The target is a CdiI immunity protein domain-containing protein from Streptomyces carminius, possibly a single domain of it: MSSWEVEVKFPRIKGFSWWVESDEYETLEEGLRAGMESEHPGGCRQELPLLAAEVQEALLLFPDPTELESSLRPVVPWASVSILRQILQLVNRHASEQH

The starting design is a 93-residue minibinder: MNESQRTLQEAAFEIALSIFQEYKNEDNEEIEEILLQIAEDVREQYKNILLSAFADDEEERAEAWEEGERLFERIEELKEEVEEIAEELEEER

The site is mostly helical, spanning target Cys44 to Glu67 and Arg85 to His99, and the binder meets it mainly with its first two helices. Every structure and outcome here comes from a computational model, and none is measured. Each round edits the reference, the best design so far, beginning with the starting design.

Round 1 makes R43L and E60Y. Binder Arg43 touches target Ala53 and forms a salt bridge with Glu57, while binder Glu60 pairs with target Arg45. Is this variant predicted to bind more poorly than the reference?

Result: Yes, more poorly. Leu43 lies against target Ala53, Gln56 and Glu57, and Tyr60 finds no steady partner. Uncharged side chains cannot replace the two salt bridges, which probably explains the decline.

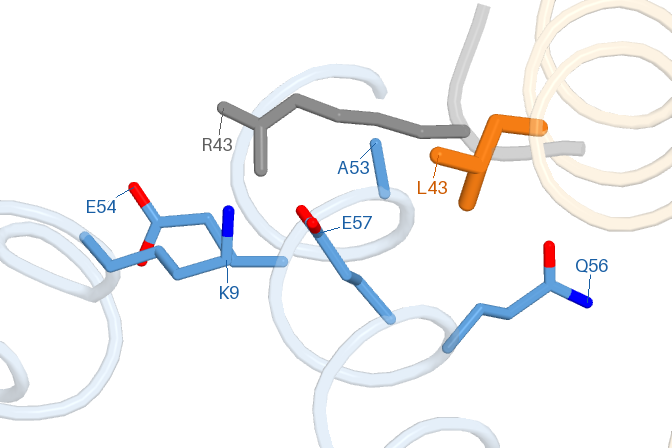
R43L beside target Ala53, Gln56 and Glu57, with the old side chain gray, the new one orange and target residues blue. Each close-up shows one of several predicted models, with close polar atoms joined by dashes; only those that persist from model to model count as bonds in the text.

Round 2 tries F20W and L50R. Binder Phe20 rests on target Leu60, and binder Leu50 on target Pro49 and Val91. Gain, loss or no change in predicted binding?

Result: A large loss, with no reliable pose. Burying a charge on a nonpolar patch may be costly, as may tryptophan's bulk.

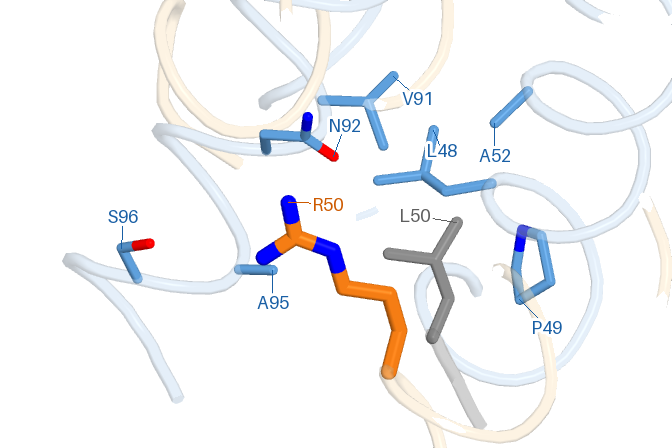
L50R overlaid on the reference pose near target Pro49 and Val91.

Round 3 combines Y46W and F54R. Binder Tyr46 touches target Ala52, Gln56 and Leu88 and hydrogen-bonds to Asn92. Binder Phe54 nestles among target Cys44, Arg45, Leu48, Pro49, His94, Ala95 and His99. Is modelled binding diminished?

Result: Yes, diminished. Trp46 keeps its neighbors without the hydrogen bond, while Arg54 only touches target Cys44 and bonds to His99. Vacating the ring's pocket is the likelier cost.

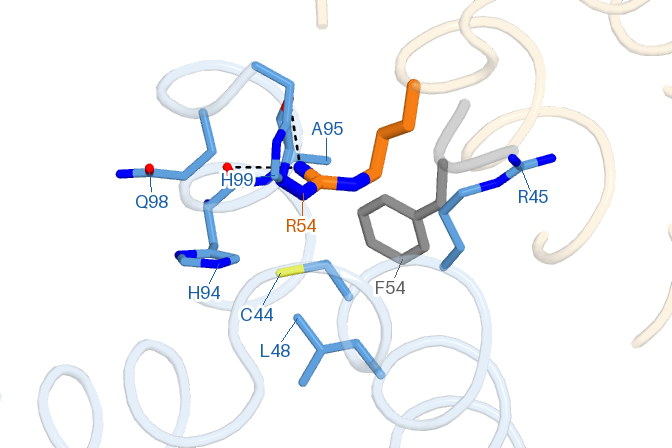
F54R among target Cys44, Arg45, His94 and His99.

Round 4 brings L50I, at the contact with target Pro49 and Val91, and E60R, at the salt bridge to target Arg45. Is the predicted interaction reinforced?

Result: No, it is likely undermined. Ile50 reaches only target Pro49, and Arg60, now sharing Arg45's charge, has no stable contact. Either change could be responsible.

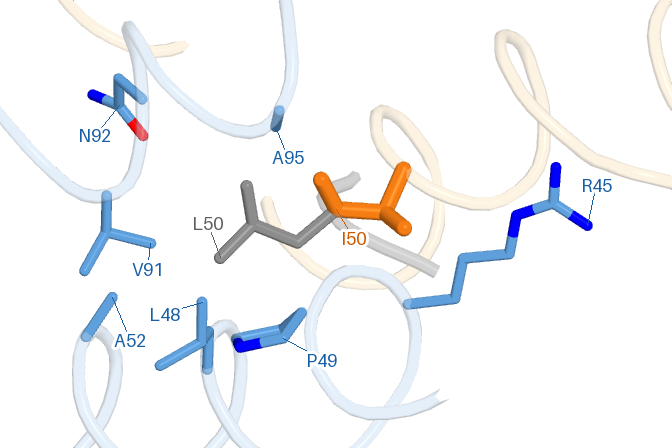
L50I near target Pro49 and Val91.

Round 5 pairs L50I with Y46L, replacing the tyrosine that spans target Ala52, Gln56, Leu88 and Asn92. Would dropping this variant mean missing a better predicted binder?

Result: No, predicted binding declines. Leu46 retains only target Ala52 and Gln56, and Ile50 again misses Val91. Isoleucine branches close to the backbone and may lack leucine's reach, though the tyrosine's lost contacts could also matter.

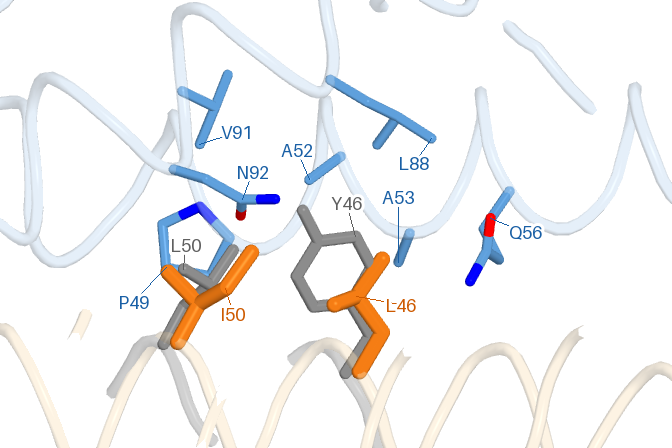
Y46L and L50I facing target Pro49, Ala52, Gln56 and Val91.

Round 6 makes Q9L and K24Y. Binder Gln9 grazes target Gln56 and Asn92, while binder Lys24 touches target Pro63 and pairs with Glu67. Is this a poorer binder in the model?

Result: No, a better one, and it becomes the reference. Leu9 only brushes target Asn92, and Tyr24 lies on Pro63 without the salt bridge. Binder Arg6, Phe13 and Glu14 pick up target Gln89, Leu88 and Arg85, respectively. Aromatic rings suit proline, which may help, but neither edit is tested alone.

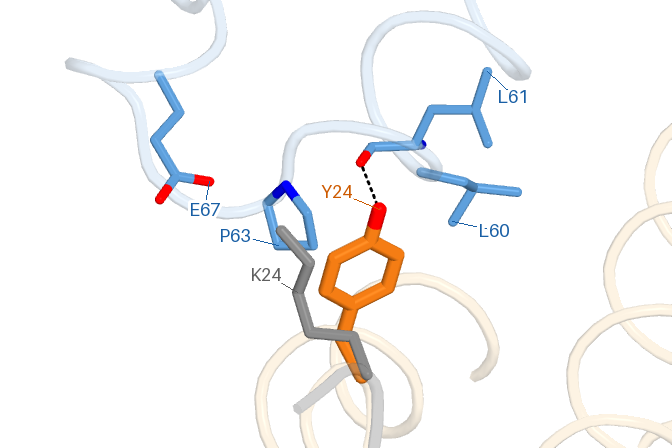
K24Y beside target Pro63 and Glu67.

Round 7 tries L50P and L51I. Binder Leu50 spans target Pro49 and Val91, and binder Leu51 leans on target Arg45. Does predicted binding gain, lose or hold?

Result: It loses heavily. Pro50 keeps only target Pro49, and Ile51 loses steady contact. Proline also lacks the backbone hydrogen a helix needs, so it may distort helix 2.

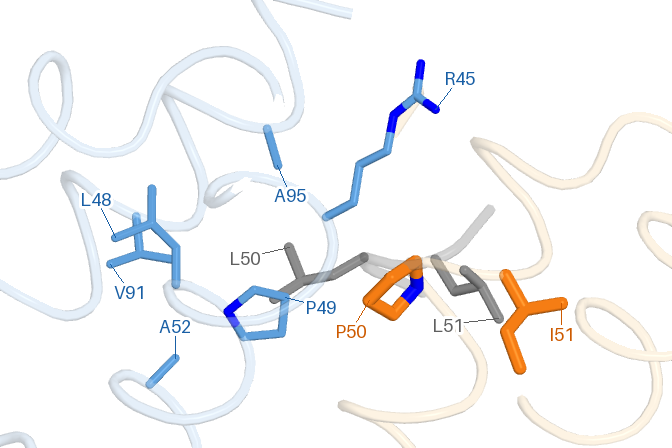
L50P and L51I near target Arg45, Pro49 and Val91.

Round 8 combines F13N and L50V. Binder Phe13 covers target Gln56, Leu59, Leu60 and Leu88, and binder Leu50 still meets Pro49 and Val91. Is computed binding diminished?

Result: Yes, greatly. Asn13 offers just a hydrogen bond to target Gln56, and Val50 falls short of Val91. Two nonpolar patches lose cover, and one polar bond apparently cannot compensate.

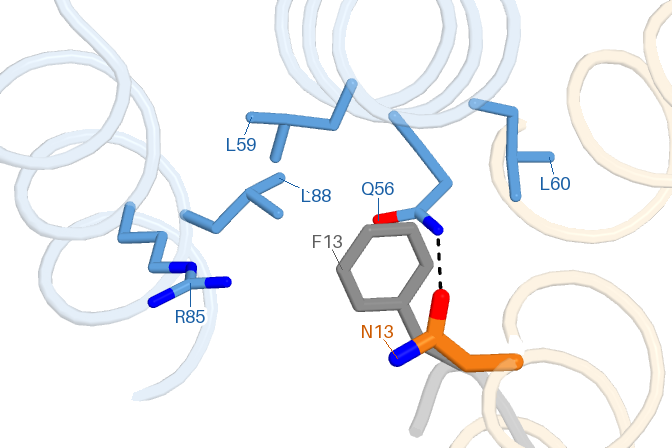
F13N facing target Gln56, Leu59, Leu60 and Leu88.

Round 9 brings Q21K and Y46A. Binder Gln21 skims target Pro63, while binder Tyr46 touches target Ala52 and Gln56 and bonds to Asn92. Is the modelled interaction reinforced?

Result: Yes, likely reinforced, and both edits carry forward. Lys21 still only skims target Pro63, and Ala46 touches Ala53. Binder Val42 regains target Gln56 and Leu60, and binder Lys47 regains target Leu50. A small, helix-friendly alanine may let helix 2 settle closer, though its share of the gain is unknown.

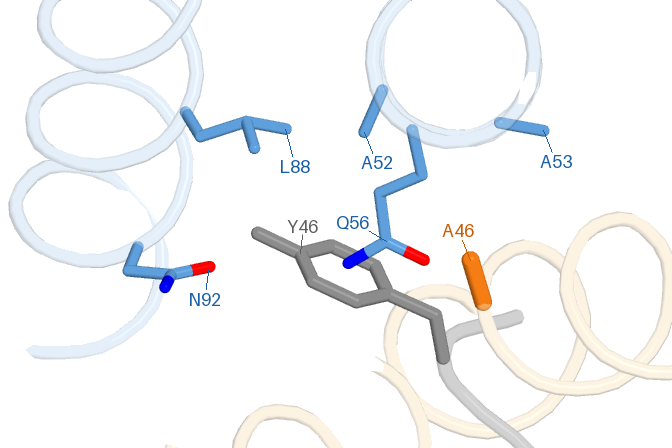
Y46A near target Ala52, Ala53, Gln56 and Asn92.

Round 10 makes K21R, beside target Pro63, and F54Y, in the pocket between target Cys44 and His99. Would skipping this pair forfeit a better predicted binder?

Result: No, predicted binding falls. Tyr54 keeps the pocket contacts and adds hydrogen bonds to the backbone of target Val91 and Ala95, but Arg21 approaches target Arg85. Charge repulsion or the cost of burying a hydroxyl may outweigh those bonds.

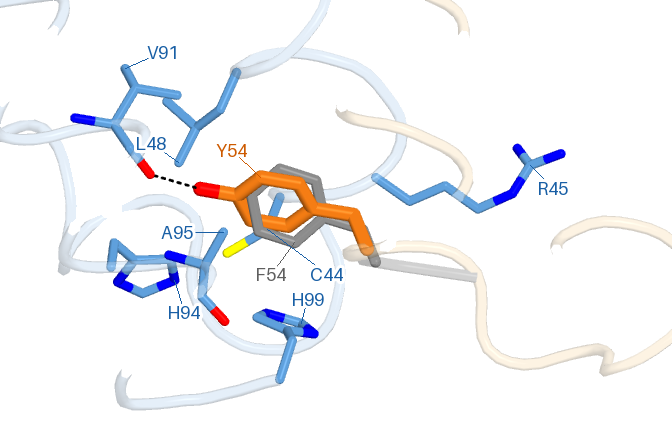
F54Y among target Cys44, Leu48, Val91, Ala95 and His99.

Round 11 tries A16E and L17Y, at two binder residues resting on target Leu60. Is the variant expected to be a poorer binder?

Result: Yes, far poorer. Glu16 presses on target Gln56 and Leu60, while Tyr17 leaves Leu60 and merely brushes Leu59, Pro63 and Arg85. Surrounding that leucine with charge instead of nonpolar carbon is probably unfavorable.

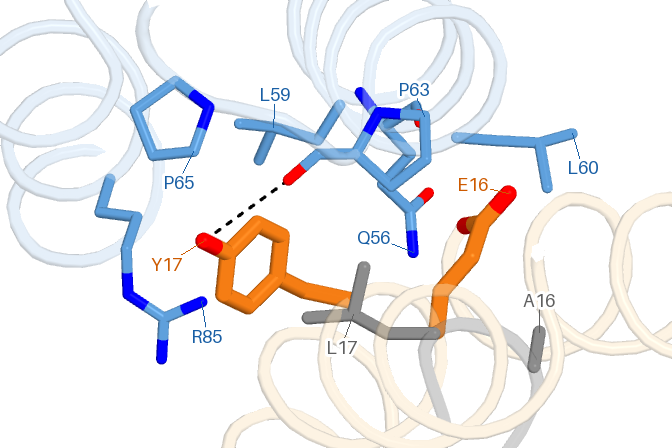
A16E and L17Y around target Gln56, Leu60 and Pro63.

Round 12 combines F20A and D56E. Binder Phe20 touches target Leu60, and binder Asp56, in a loop, has no lasting target contact. Predicted gain, loss or no change?

Result: Gain, making this the reference. Ala20 touches target Pro63, and the binder's Glu56 remains unpartnered. Binder Tyr24 adds target Asp64, and binder Ala39 reaches target Leu60 and Leu61. Removing the ring may allow a closer fit, although D56E could contribute.

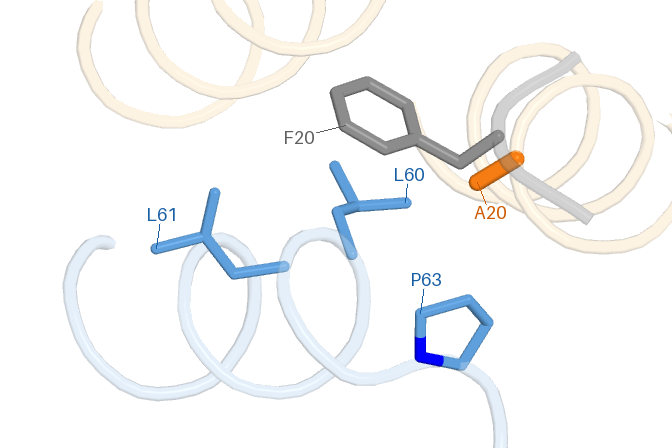
F20A near target Leu60, Leu61 and Pro63.

Round 13 brings A39V and R43Y. Binder Ala39 sits against target Leu60 and Leu61. Binder Arg43 now touches target Ala53, pairs with Glu54 and Glu57, and bonds to the backbone of Lys9 despite their like charges. Is predicted binding diminished?

Result: Yes, sharply, and no dependable pose emerges. Tyrosine cannot form those salt bridges, and valine may crowd a tight spot.

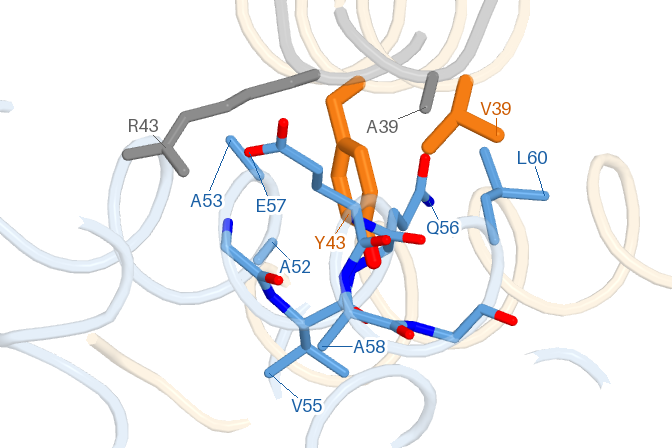
A39V and R43Y overlaid on the reference pose near target Glu54, Glu57 and Leu60.

Round 14 makes M1F and K47N. Binder Met1 touches target Asn92 and Ala95, sharing a backbone hydrogen bond with the latter, and binder Lys47 lies on target Leu50. Is the computed interaction reinforced?

Result: No, it is likely much undermined. Phe1 keeps both neighbors, adds target Ser96 and moves its backbone bond to His99. Asn47 barely reaches target Pro49, Leu50 and Ala53. Asparagine's shortness and poor helix preference may matter, but the contacts hardly explain so large a drop.

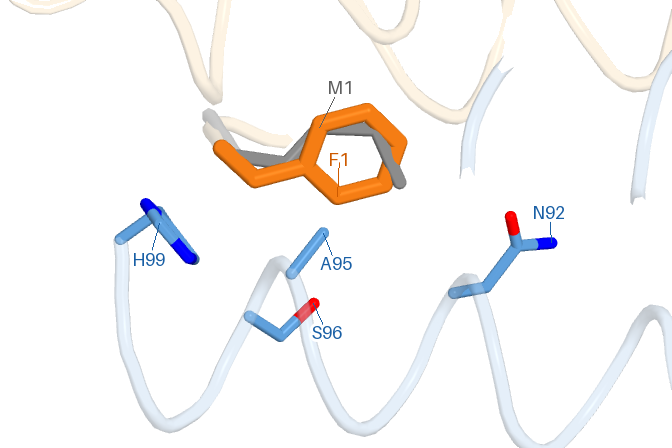
M1F beside target Asn92, Ala95, Ser96 and His99.

Round 15 tries A46S and E60Q. Binder Ala46 touches target Ala53, and binder Glu60 pairs with target Arg45. Would leaving these out cost us a better predicted binder?

Result: No, predicted binding weakens. Ser46 grazes target Ala52, Ala53 and Gln56, and Gln60 loses Arg45, which pairs with binder Glu56 instead. Binder Leu50 and Leu51 lose target Val91 and Arg45, respectively, suggesting looser packing along helix 2.

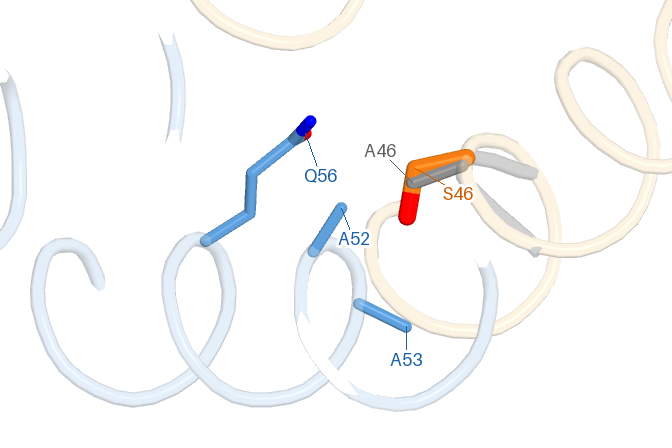
A46S facing target Ala52, Ala53 and Gln56.

Round 16 combines V42S and F54L. Binder Val42 rests on target Gln56 and Leu60, and binder Phe54 fills the pocket by target Leu48 and His94. Is this a poorer binder as modelled?

Result: Yes, much poorer, and its placement is uncertain. Both edits remove nonpolar surface, plausibly weakening two anchors at once.

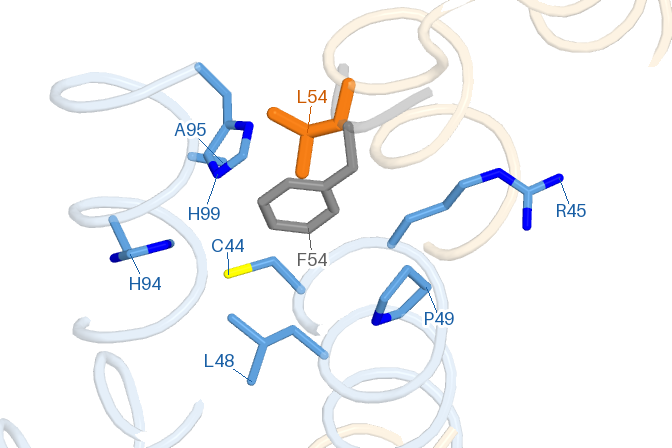
F54L overlaid on the reference pose among target Cys44, Leu48, His94 and His99.

Round 17 brings K47F and L50F. Binder Lys47 touches target Leu50, and binder Leu50 touches target Pro49 and Val91. Gain, loss or no change in expected binding?

Result: A large loss. The binder shifts, neither ring holds a contact, and binder Leu51 and Phe54 lose target Arg45 and Leu48, respectively. The rings may be too bulky here.

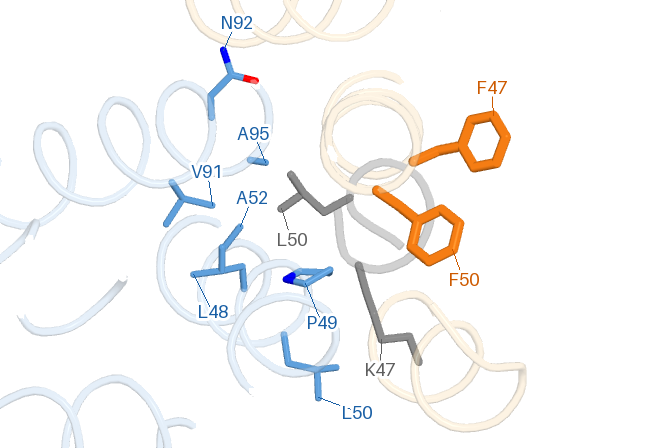
K47F and L50F near target Pro49, Leu50 and Val91.

The best design comes from round 12 and carries Q9L, F20A, Q21K, K24Y, Y46A and D56E. It has a confidently modelled interface and is predicted to bind far better than the start: MNESQRTLLEAAFEIALSIAKEYYNEDNEEIEEILLQIAEDVREQAKNILLSAFAEDEEERAEAWEEGERLFERIEELKEEVEEIAEELEEER

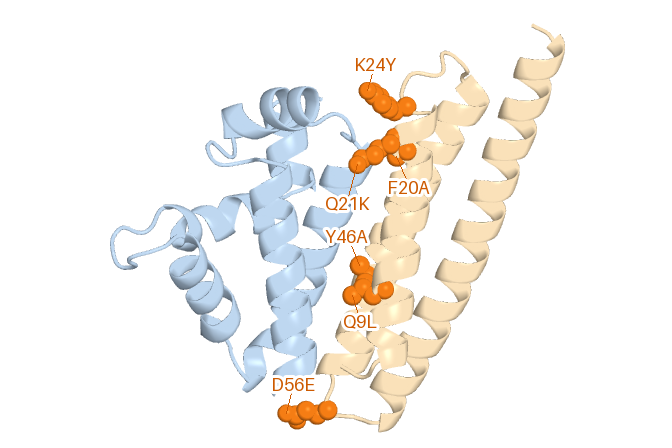
The final complex, with the target pale blue, the binder pale orange and side chains that differ from the start as orange spheres.

What does this target want? Since every round pairs two edits, the advice for each position is an inference. The predictions favor binder Phe54 in the pocket around target Leu48 and His94, binder Leu50 across target Pro49 and Val91, and binder Phe13 over target Leu59, Leu60 and Leu88. They favor nonpolar binder residues at 16, 17, 39 and 42 around target Leu60, alanines at 20 and 46, and a tyrosine at 24 against target Pro63.

For charges, they favor binder Arg43 facing target Glu54 and Glu57, and binder Glu60 facing target Arg45. They disfavor polar groups on the nonpolar patches, proline within helix 2, and extra bulk where the helices fit closely.